Side-chain replacements in a nanobody designed against PncC

The target was nicotinamide-nucleotide amidohydrolase PncC from Shigella flexneri.

Target sequence: MTDSELMQLSEQVGQALKARGATVTTAESCTGGWVAKVITDIAGSSAWFERGFVTYSNEAKAQMIGVREETLAQHGAVSEPVVVEMAIGALKAARADYAVSISGIAGPDGGSEEKPVGTVWFAFATARGEGITWRECFSGDRDAVRRQATAYALQTLWQQFLQNT

Starting nanobody, numbered sequentially along the chain: QVQLVETGGGLVQPGGSLRLSCTASGFTIDYASMNWVRQAPGKGLEWLSGINYADGRTYYADSVKGRFTISRDNAKNTLYLQMNSLQPDDTAVYFCAKSPPFSSGPGDLGAFDIWGQGTQVTVSS

Predicted starting complex, target first:
Amino acid sequence: MTDSELMQLSEQVGQALKARGATVTTAESCTGGWVAKVITDIAGSSAWFERGFVTYSNEAKAQMIGVREETLAQHGAVSEPVVVEMAIGALKAARADYAVSISGIAGPDGGSEEKPVGTVWFAFATARGEGITWRECFSGDRDAVRRQATAYALQTLWQQFLQNT
Amino acid sequence: QVQLVETGGGLVQPGGSLRLSCTASGFTIDYASMNWVRQAPGKGLEWLSGINYADGRTYYADSVKGRFTISRDNAKNTLYLQMNSLQPDDTAVYFCAKSPPFSSGPGDLGAFDIWGQGTQVTVSS
């Protein structure tokens, strides 16, 4: 997805959040703040995005948004249980209506056979107690993986929670 | 490990009040949806009340709405049920229960993954 397409998607997400009087937060690891950057590219986005969390280390995940150290030790940072706790932790810390969490292996190193480079876990949580998780394996270099993960986070938020009420 | 322990049950006269407590260990209660459920003698399980993990929004079954109040103290990792205007048909074993995150809406007993042992409440003159 191009920068222009990301901006169009972000505007679409922002207008849907604004229409609901709702806010979104983010818990980003491998994307490094790129989701938050794309959200804030839209003028007036402070109405639906007050804060995001860049939890680039396991310690930051625990200290900033309350991910349990036992969960990190048992499953690793790139895992369904960890992204679930990241999304819930961000949602609560931000007092938001929606939260998106992202944890993955952008490369060029850090992959394994079970979790190859390009593996990214996502969680989406709502203040109503709803949520979903997704796992994707994106192709390309570090920049391509991070860009695809950013696009996927926003596209999925729109499709699953904002496009239909 | 992961555990829920109810306390505060006992014998009370009709019209009386009790406050039940449920202390959690092994997880943080405001990262879970928490619920109260009862089982009267010879009856099935009845969901009573729930509190949402995210914003603390509360839900009640019609049978207890206005008489029972669910709350939590996150600092003590403890869930409460304040029960007022108790009647003999409130006699039951009372359980606290945890939903996993991302559960379907309140009152889905099949979604609860961790249960306490229960505390007996008896309403009798």
């Amino acid at each position: 997805m191009t920068d222009s397409e990301l901006m169009q998607l972000s505007e679409q997400v922002g207008q849907a959040l604004k229409a609901r009087g709702a806010t979104v937060t983010t818990a980003e690891s491998c994307t490094g703040g790129w989701v938050a950057k794309v959200i804030t590219d839209i003028a007036g986005s402070s109405a639906w995005f007050e804060r995001g969390f860049v939890t680039y280390s396991n310690e930051a995940k625990a200290q900033m948004i309350g991910v349990r150290e036992e969960t990190l030790a048992q499953h690793g940072a790139v895992s369904e249980p960890v992204v679930v706790e990241m999304a819930i932790g961000a949602l609560k810390a931000a007092r938001a209506d929606y939260a998106v969490s992202i944890s993955g292996i952008a490369g060029p190193d850090g992959g394994s056979e079970e979790k190859p480079v390009g593996t990214v876990w996502f969680a989406f949580a709502t203040a109503r107690g709803e949520g979903i998780t997704w796992r994707e394996c994106f192709s390309g270099d570090r920049d391509a993986v991070r860009r695809q993960a950013t696009a996927y986070a926003l596209q999925t938020l729109w499709q699953q929670f904002l496009q239909n009420t | 490990q992961v555990q829920l322990v109810e306390t505060g049950g006992g014998l009370v006269q009709p019209g009386g009040s009790l406050r039940l407590s449920c202390t959690a260990s092994g997880f943080t209660i405001d990262y879970a949806s928490m619920n109260w459920v009862r089982q009267a003698p010879g009856k099935g399980l009845e969901w009573l009340s729930g509190i949402n993990y995210a914003d603390g929004r509360t839900y009640y079954a019609d049978s207890v709405k206005g008489r029972f109040t669910i709350s939590r103290d996150n600092a003590k990792n403890t869930l409460y049920l304040q029960m007022n205007s108790l009647q003999p048909d409130d006699t039951a074993v009372y359980f606290c229960a945890k939903s996993p995150p991302f559960s379907s809406g309140p009152g889905d007993l099949g979604a609860f993954d961790i249960w306490g042992q229960g505390t007996q409440v008896t309403v009798s003159s």

All structures, and all judgments of whether binding rose, fell or held steady, were computed rather than measured.

Round 1 made the nanobody replacements N52->W in CDR2 and S103->N in CDR3. N52 had hydrogen-bonded to the backbone of target R128, while S103 had no stable contact. The variant ranked worse than the starting design, which remained the current lead. It could not be placed reliably on the target. A bulky indole may have been unable to reproduce the small amide's hydrogen bond, although the two replacements were not separated.

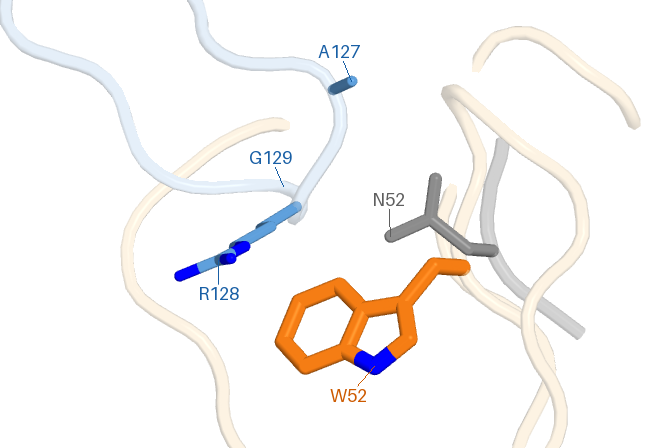
N52->W, with the old side chain in gray, the new one in orange, and target A127, R128 and G129 in blue. Here and below, any dashes link polar atoms that lie close in one sampled model; a bond that most other predictions lack is treated as absent in the text.

Round 2 combined Y53->F and R57->K in CDR2 with G105->R and F112->L in CDR3. Y53 had rested against target I88 and G129 and formed a backbone hydrogen bond to K92. R57 had lain near the like-charged target R128, and neither CDR3 residue had a persistent contact. The combination ranked about level with the current lead and was not kept. Its modelled pose was too uncertain to interpret.

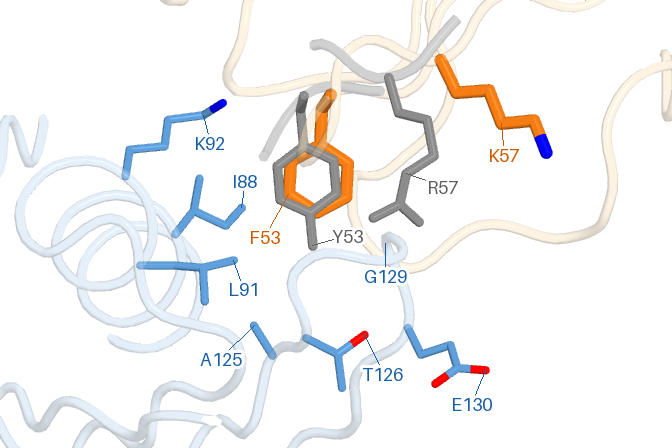
Y53->F and R57->K, with target residues including I88, K92, G129 and E130.

Round 3 introduced G26->D, N52->L, R57->D and F102->V. The backbone of G26 in CDR1 had hydrogen-bonded to target R68, and N52 and R57 had flanked target R128. F102 in CDR3 had packed against the target's helical V84 and I88 and strand residues A125 and E130 through T133. This design was inferior by the score and gave no dependable pose. Valine plausibly covered less of that surface than phenylalanine, but any of the replacements could have contributed.

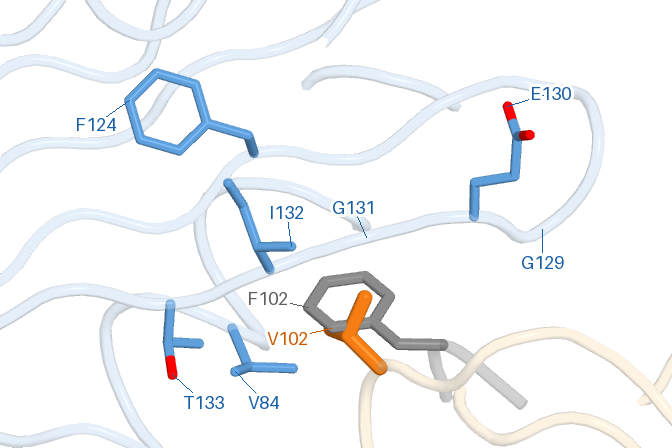
F102->V, with target V84, F124 and G129 through T133.

Round 4 paired G26->D with Y31->T in CDR1. G26 had bonded to target R68, while Y31 had hydrogen-bonded to the backbone of target I65 and lain along I88, G89 and K92. The pair ranked worse, and its placement was uncertain. Threonine was probably too short to span the tyrosine's contacts, though losing glycine's flexibility may also have mattered.

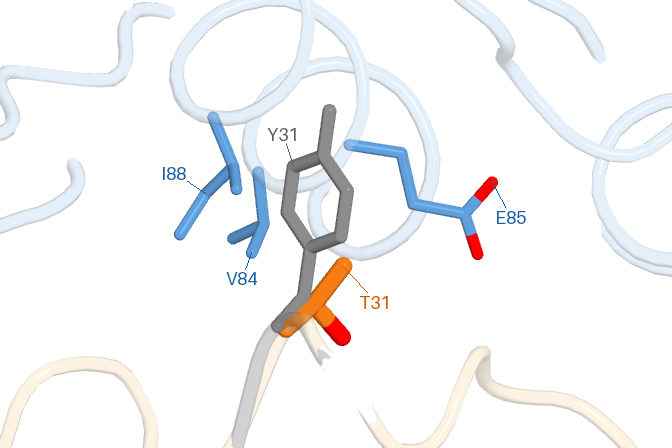
Y31->T near target V84, E85 and I88, with the old binder superimposed on the new pose.

In round 5, Y53->R changed the ring lying against target I88 and G129, and A111->D changed a CDR3 residue with no regular target partner. The result was inferior to the current lead by the score. No trustworthy contacts emerged, but a charged arginine may have been a poor match for the nonpolar I88.

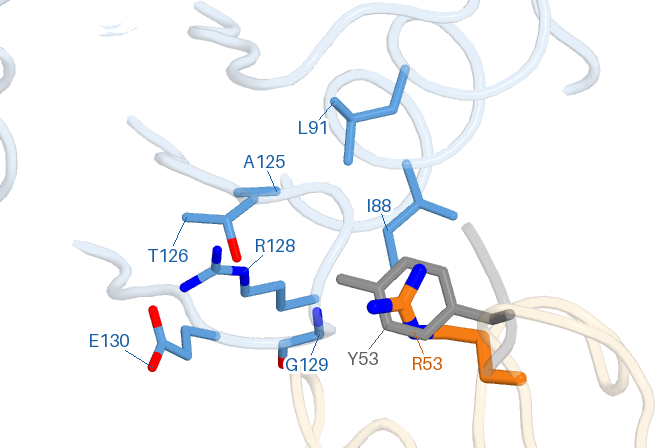
Y53->R, with target residues including I88, L91, R128 and G129.

Round 6 tested R57->K alone, at the position near target R128. It ranked worse. The replacement preserved the positive charge, and without a reliable pose the contacts could not explain the decline.

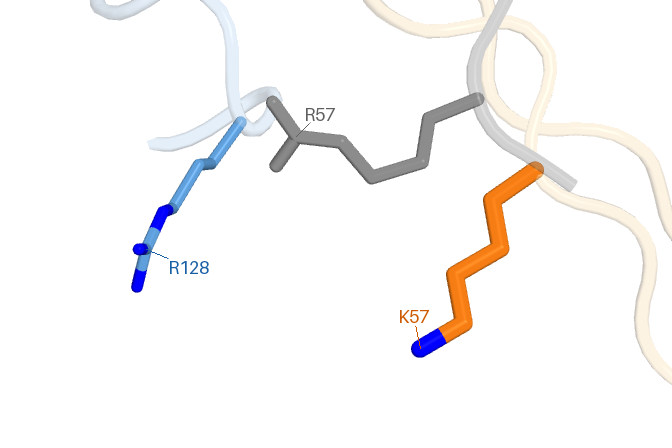
R57->K, with target R128.

Round 7 comprised Y53->F, A54->L, G105->R and G110->D. Y53 had contacted target I88, K92 and G129, A54 had sat against target A127, and the two CDR3 glycines had no lasting contacts. By the score, the variant was inferior. Its binding mode was unresolved, leaving crowding near A127 and an altered CDR3 shape as possibilities only.

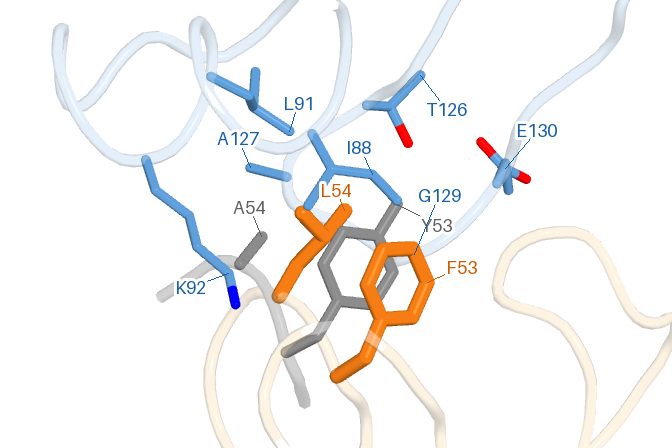
Y53->F and A54->L, with target residues including I88, K92, A127 and G129.

Round 8 made S33->N in CDR1 and F112->L in CDR3, where neither old residue had consistently touched the target. This design ranked better and became the current lead, carrying both replacements forward. The new residues also lacked stable target contacts, so direct interactions did not explain the gain. One or both may have helped position the binding loops.

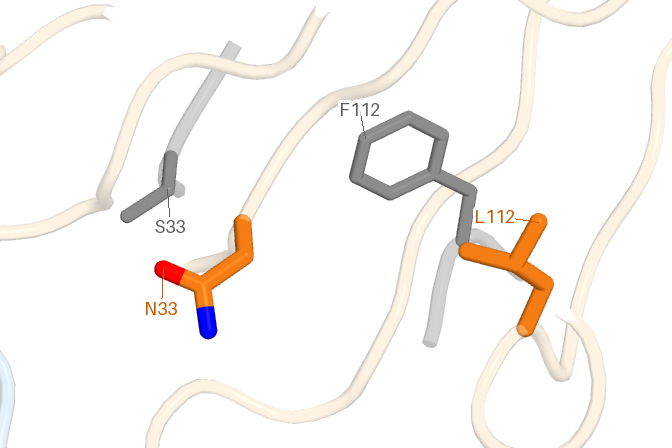
S33->N and F112->L, with no target residue near enough to be drawn.

Round 9 applied T28->D and R57->K to this lead. T28 in CDR1 had only grazed target R68, and R57 had packed against target R128 despite their like charges. The variant ranked worse and was dropped. D28 formed a salt bridge with R68, and binder Q1 gained a backbone hydrogen bond to target E70, but K57 found no partner. Hydrogen bonds from binder N52 to target R128, and from binder Y53 and A54 to target K92, disappeared. The losses along CDR2 may have outweighed the gains.

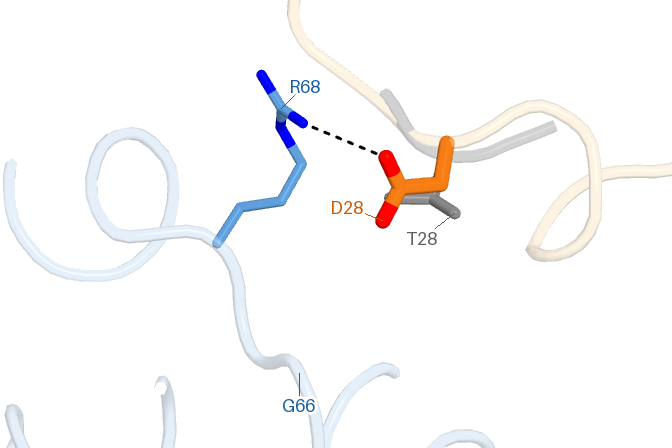
T28->D, with target G66 and R68.

Round 10 tested F102->N by itself. In the current lead, this ring had covered target V84, A125, G131, I132 and T133. The variant was far inferior by the score, and no convincing pose was found. A small polar amide presumably could not replace the broad nonpolar contact across the target's helix and strands.

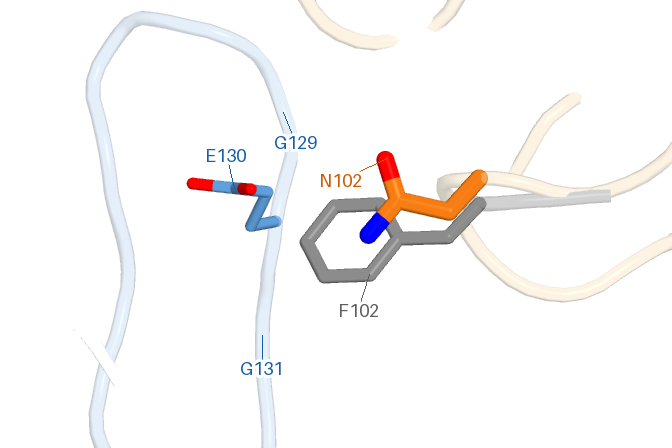
F102->N near target G129, E130 and G131, with the old binder superimposed on the new pose.

Round 11 combined T28->D, Y53->F, D55->G and G105->R. T28 and D55 had brushed target R68 and A127, respectively, and G105 had no stable contact. Y53 had lain against target I88 and G129, with hydrogen bonds to K92 and the E130 backbone. The design proved superior by the score, and all four replacements entered the current lead.

D28 now formed a salt bridge with target K92, rather than with R68 as in round 9. F53 retained the ring's packing without either hydrogen bond, binder N52 gained packing against target G129, and G55 and R105 had no regular partners. Target K92 lost its backbone hydrogen bonds with binder D30 and A54 and its packing with Y31. The new charge pair may have helped, but no replacement could be credited individually.

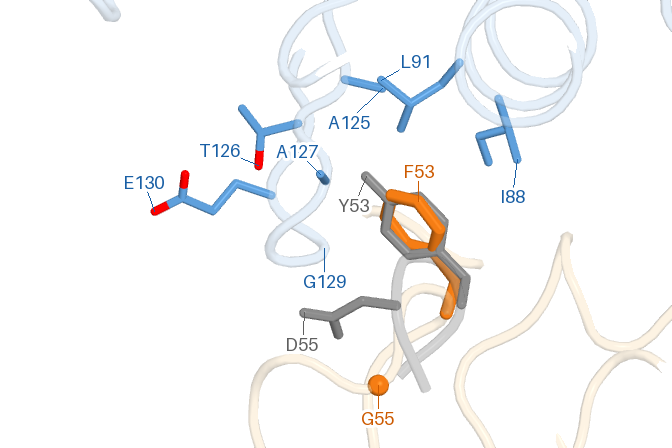
Y53->F and D55->G, with target residues including I88, A127, G129 and E130.

Round 12 joined D30->Q with F102->N. D30 in CDR1 had packed against target K92 and formed a salt bridge with it, while F102 had covered target V84, I88, F124, A125 and G131 through T133. The pair ranked far worse. The nanobody adopted a different pose, in which Q30 only skimmed target R68 and K92, and N102 made backbone hydrogen bonds with target E80 and T133. Given round 10, loss of the ring was the likely main cause, perhaps compounded by loss of the salt bridge.

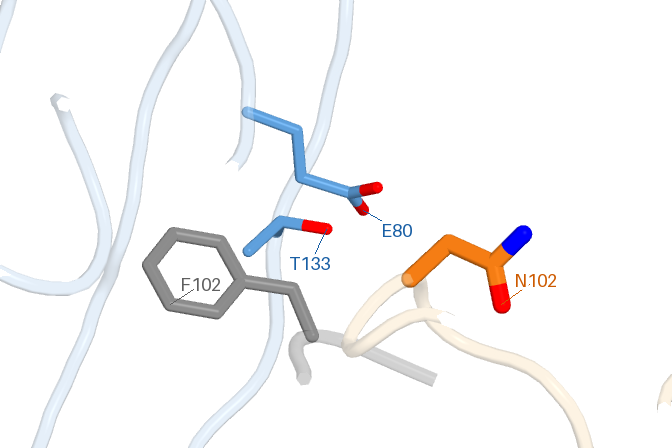
F102->N near target E80 and T133, with the old binder superimposed on the new pose.

Round 13 made R57->K alone, in a lead where the arginine had only glancing contact with target R128. The variant ranked slightly better and became the current lead. K57 formed a salt bridge with target E130, a plausible source of the small gain. Because the same replacement had ranked worse in round 6 and made no such bridge in round 9, its value appeared to depend on the surrounding sequence.

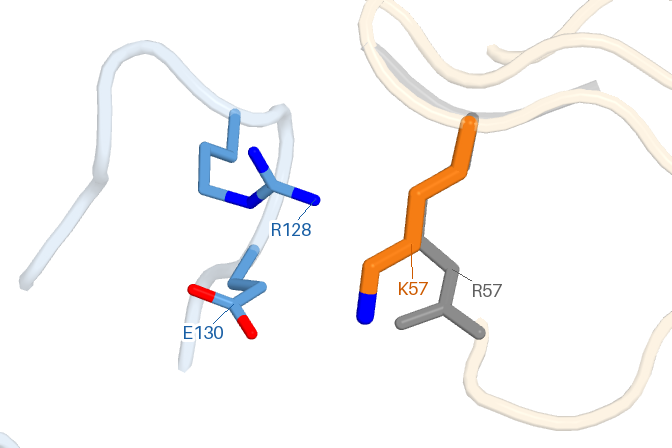
R57->K, with target R128 and E130.

Round 14 examined S103->G, at a CDR3 position without sustained target contact. The ranking was essentially unchanged, and the current lead was retained. G103 likewise had no partner, and binder N52 lost its packing against target G129. The serine side chain seemed to contribute little.

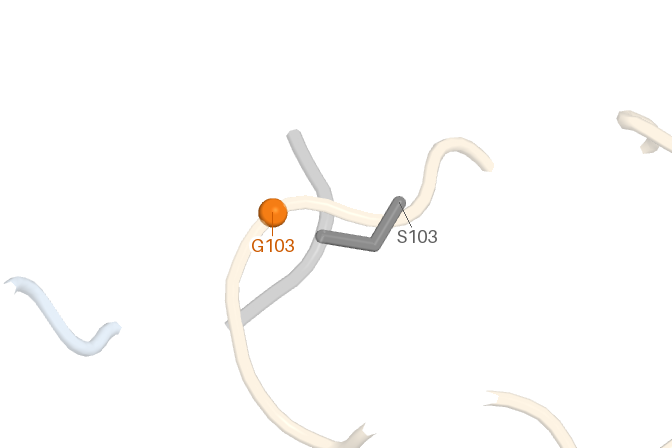
S103->G, with no target residue near enough to be drawn.

Round 15 introduced N52->Q, F53->A, K57->Q and F102->L. N52 had bonded to the target's R128 backbone and touched G129, F53 had rested on target I88 and G129, and K57 had paired with target E130. F102 had spanned the patch from V84 and I88 to the strands. By the score, this design was far inferior, and its pose could not be established. Removing both aromatic rings and a salt bridge probably stripped away much of the interface, though the individual effects were not resolved.

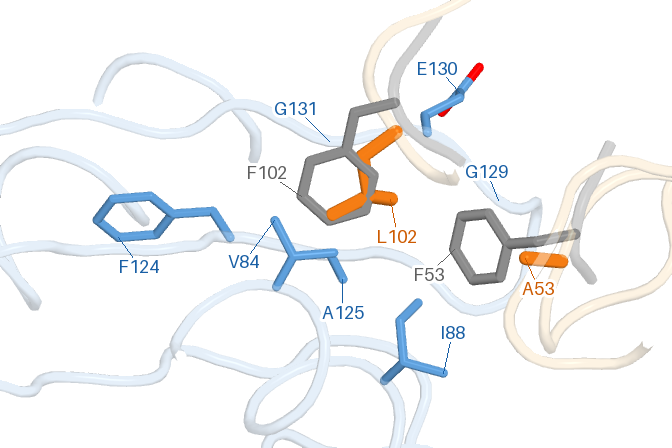
F102->L and F53->A, with target residues including V84, I88, F124, A125 and G129.

The best design overall came from round 13 and carried T28->D, S33->N, Y53->F, D55->G, R57->K, G105->R and F112->L. It ranked far better than the starting nanobody, and its interface was predicted with moderate confidence.

Final sequence: QVQLVETGGGLVQPGGSLRLSCTASGFDIDYANMNWVRQAPGKGLEWLSGINFAGGKTYYADSVKGRFTISRDNAKNTLYLQMNSLQPDDTAVYFCAKSPPFSSRPGDLGALDIWGQGTQVTVSS

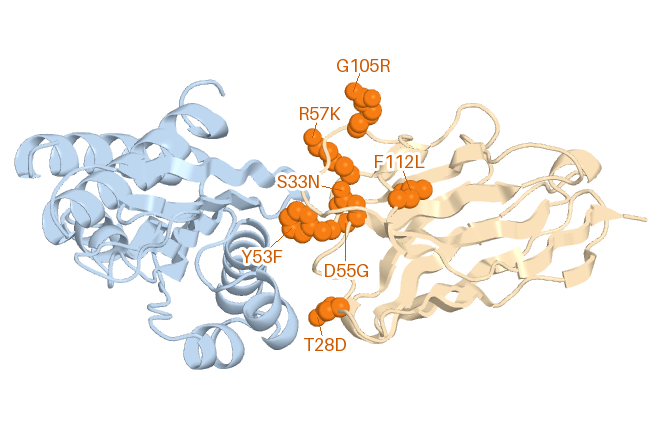
The whole final complex, with the target in pale blue, the binder in pale orange, and side chains that differ from the start as orange spheres.

Taken together, the predictions favored a nonpolar core over target V84, I88 and the neighboring strands. Its best-supported element was phenylalanine at binder position 102, accompanied by P101 and aromatic rings at 31 and 53. Around this core, they favored acidic residues at 28 and 30 facing target K92, a small amide at 52 for the target's R128 backbone, and lysine at 57 when it could reach target E130. N33, G55, R105 and L112 were retained without stable contacts or individual evidence of benefit. The clearest change to avoid was a small polar residue at 102. Designs that made 102 aliphatic, removed the ring at 31 or 53, or replaced N52 were also disfavored, although those changes were tested only in combinations.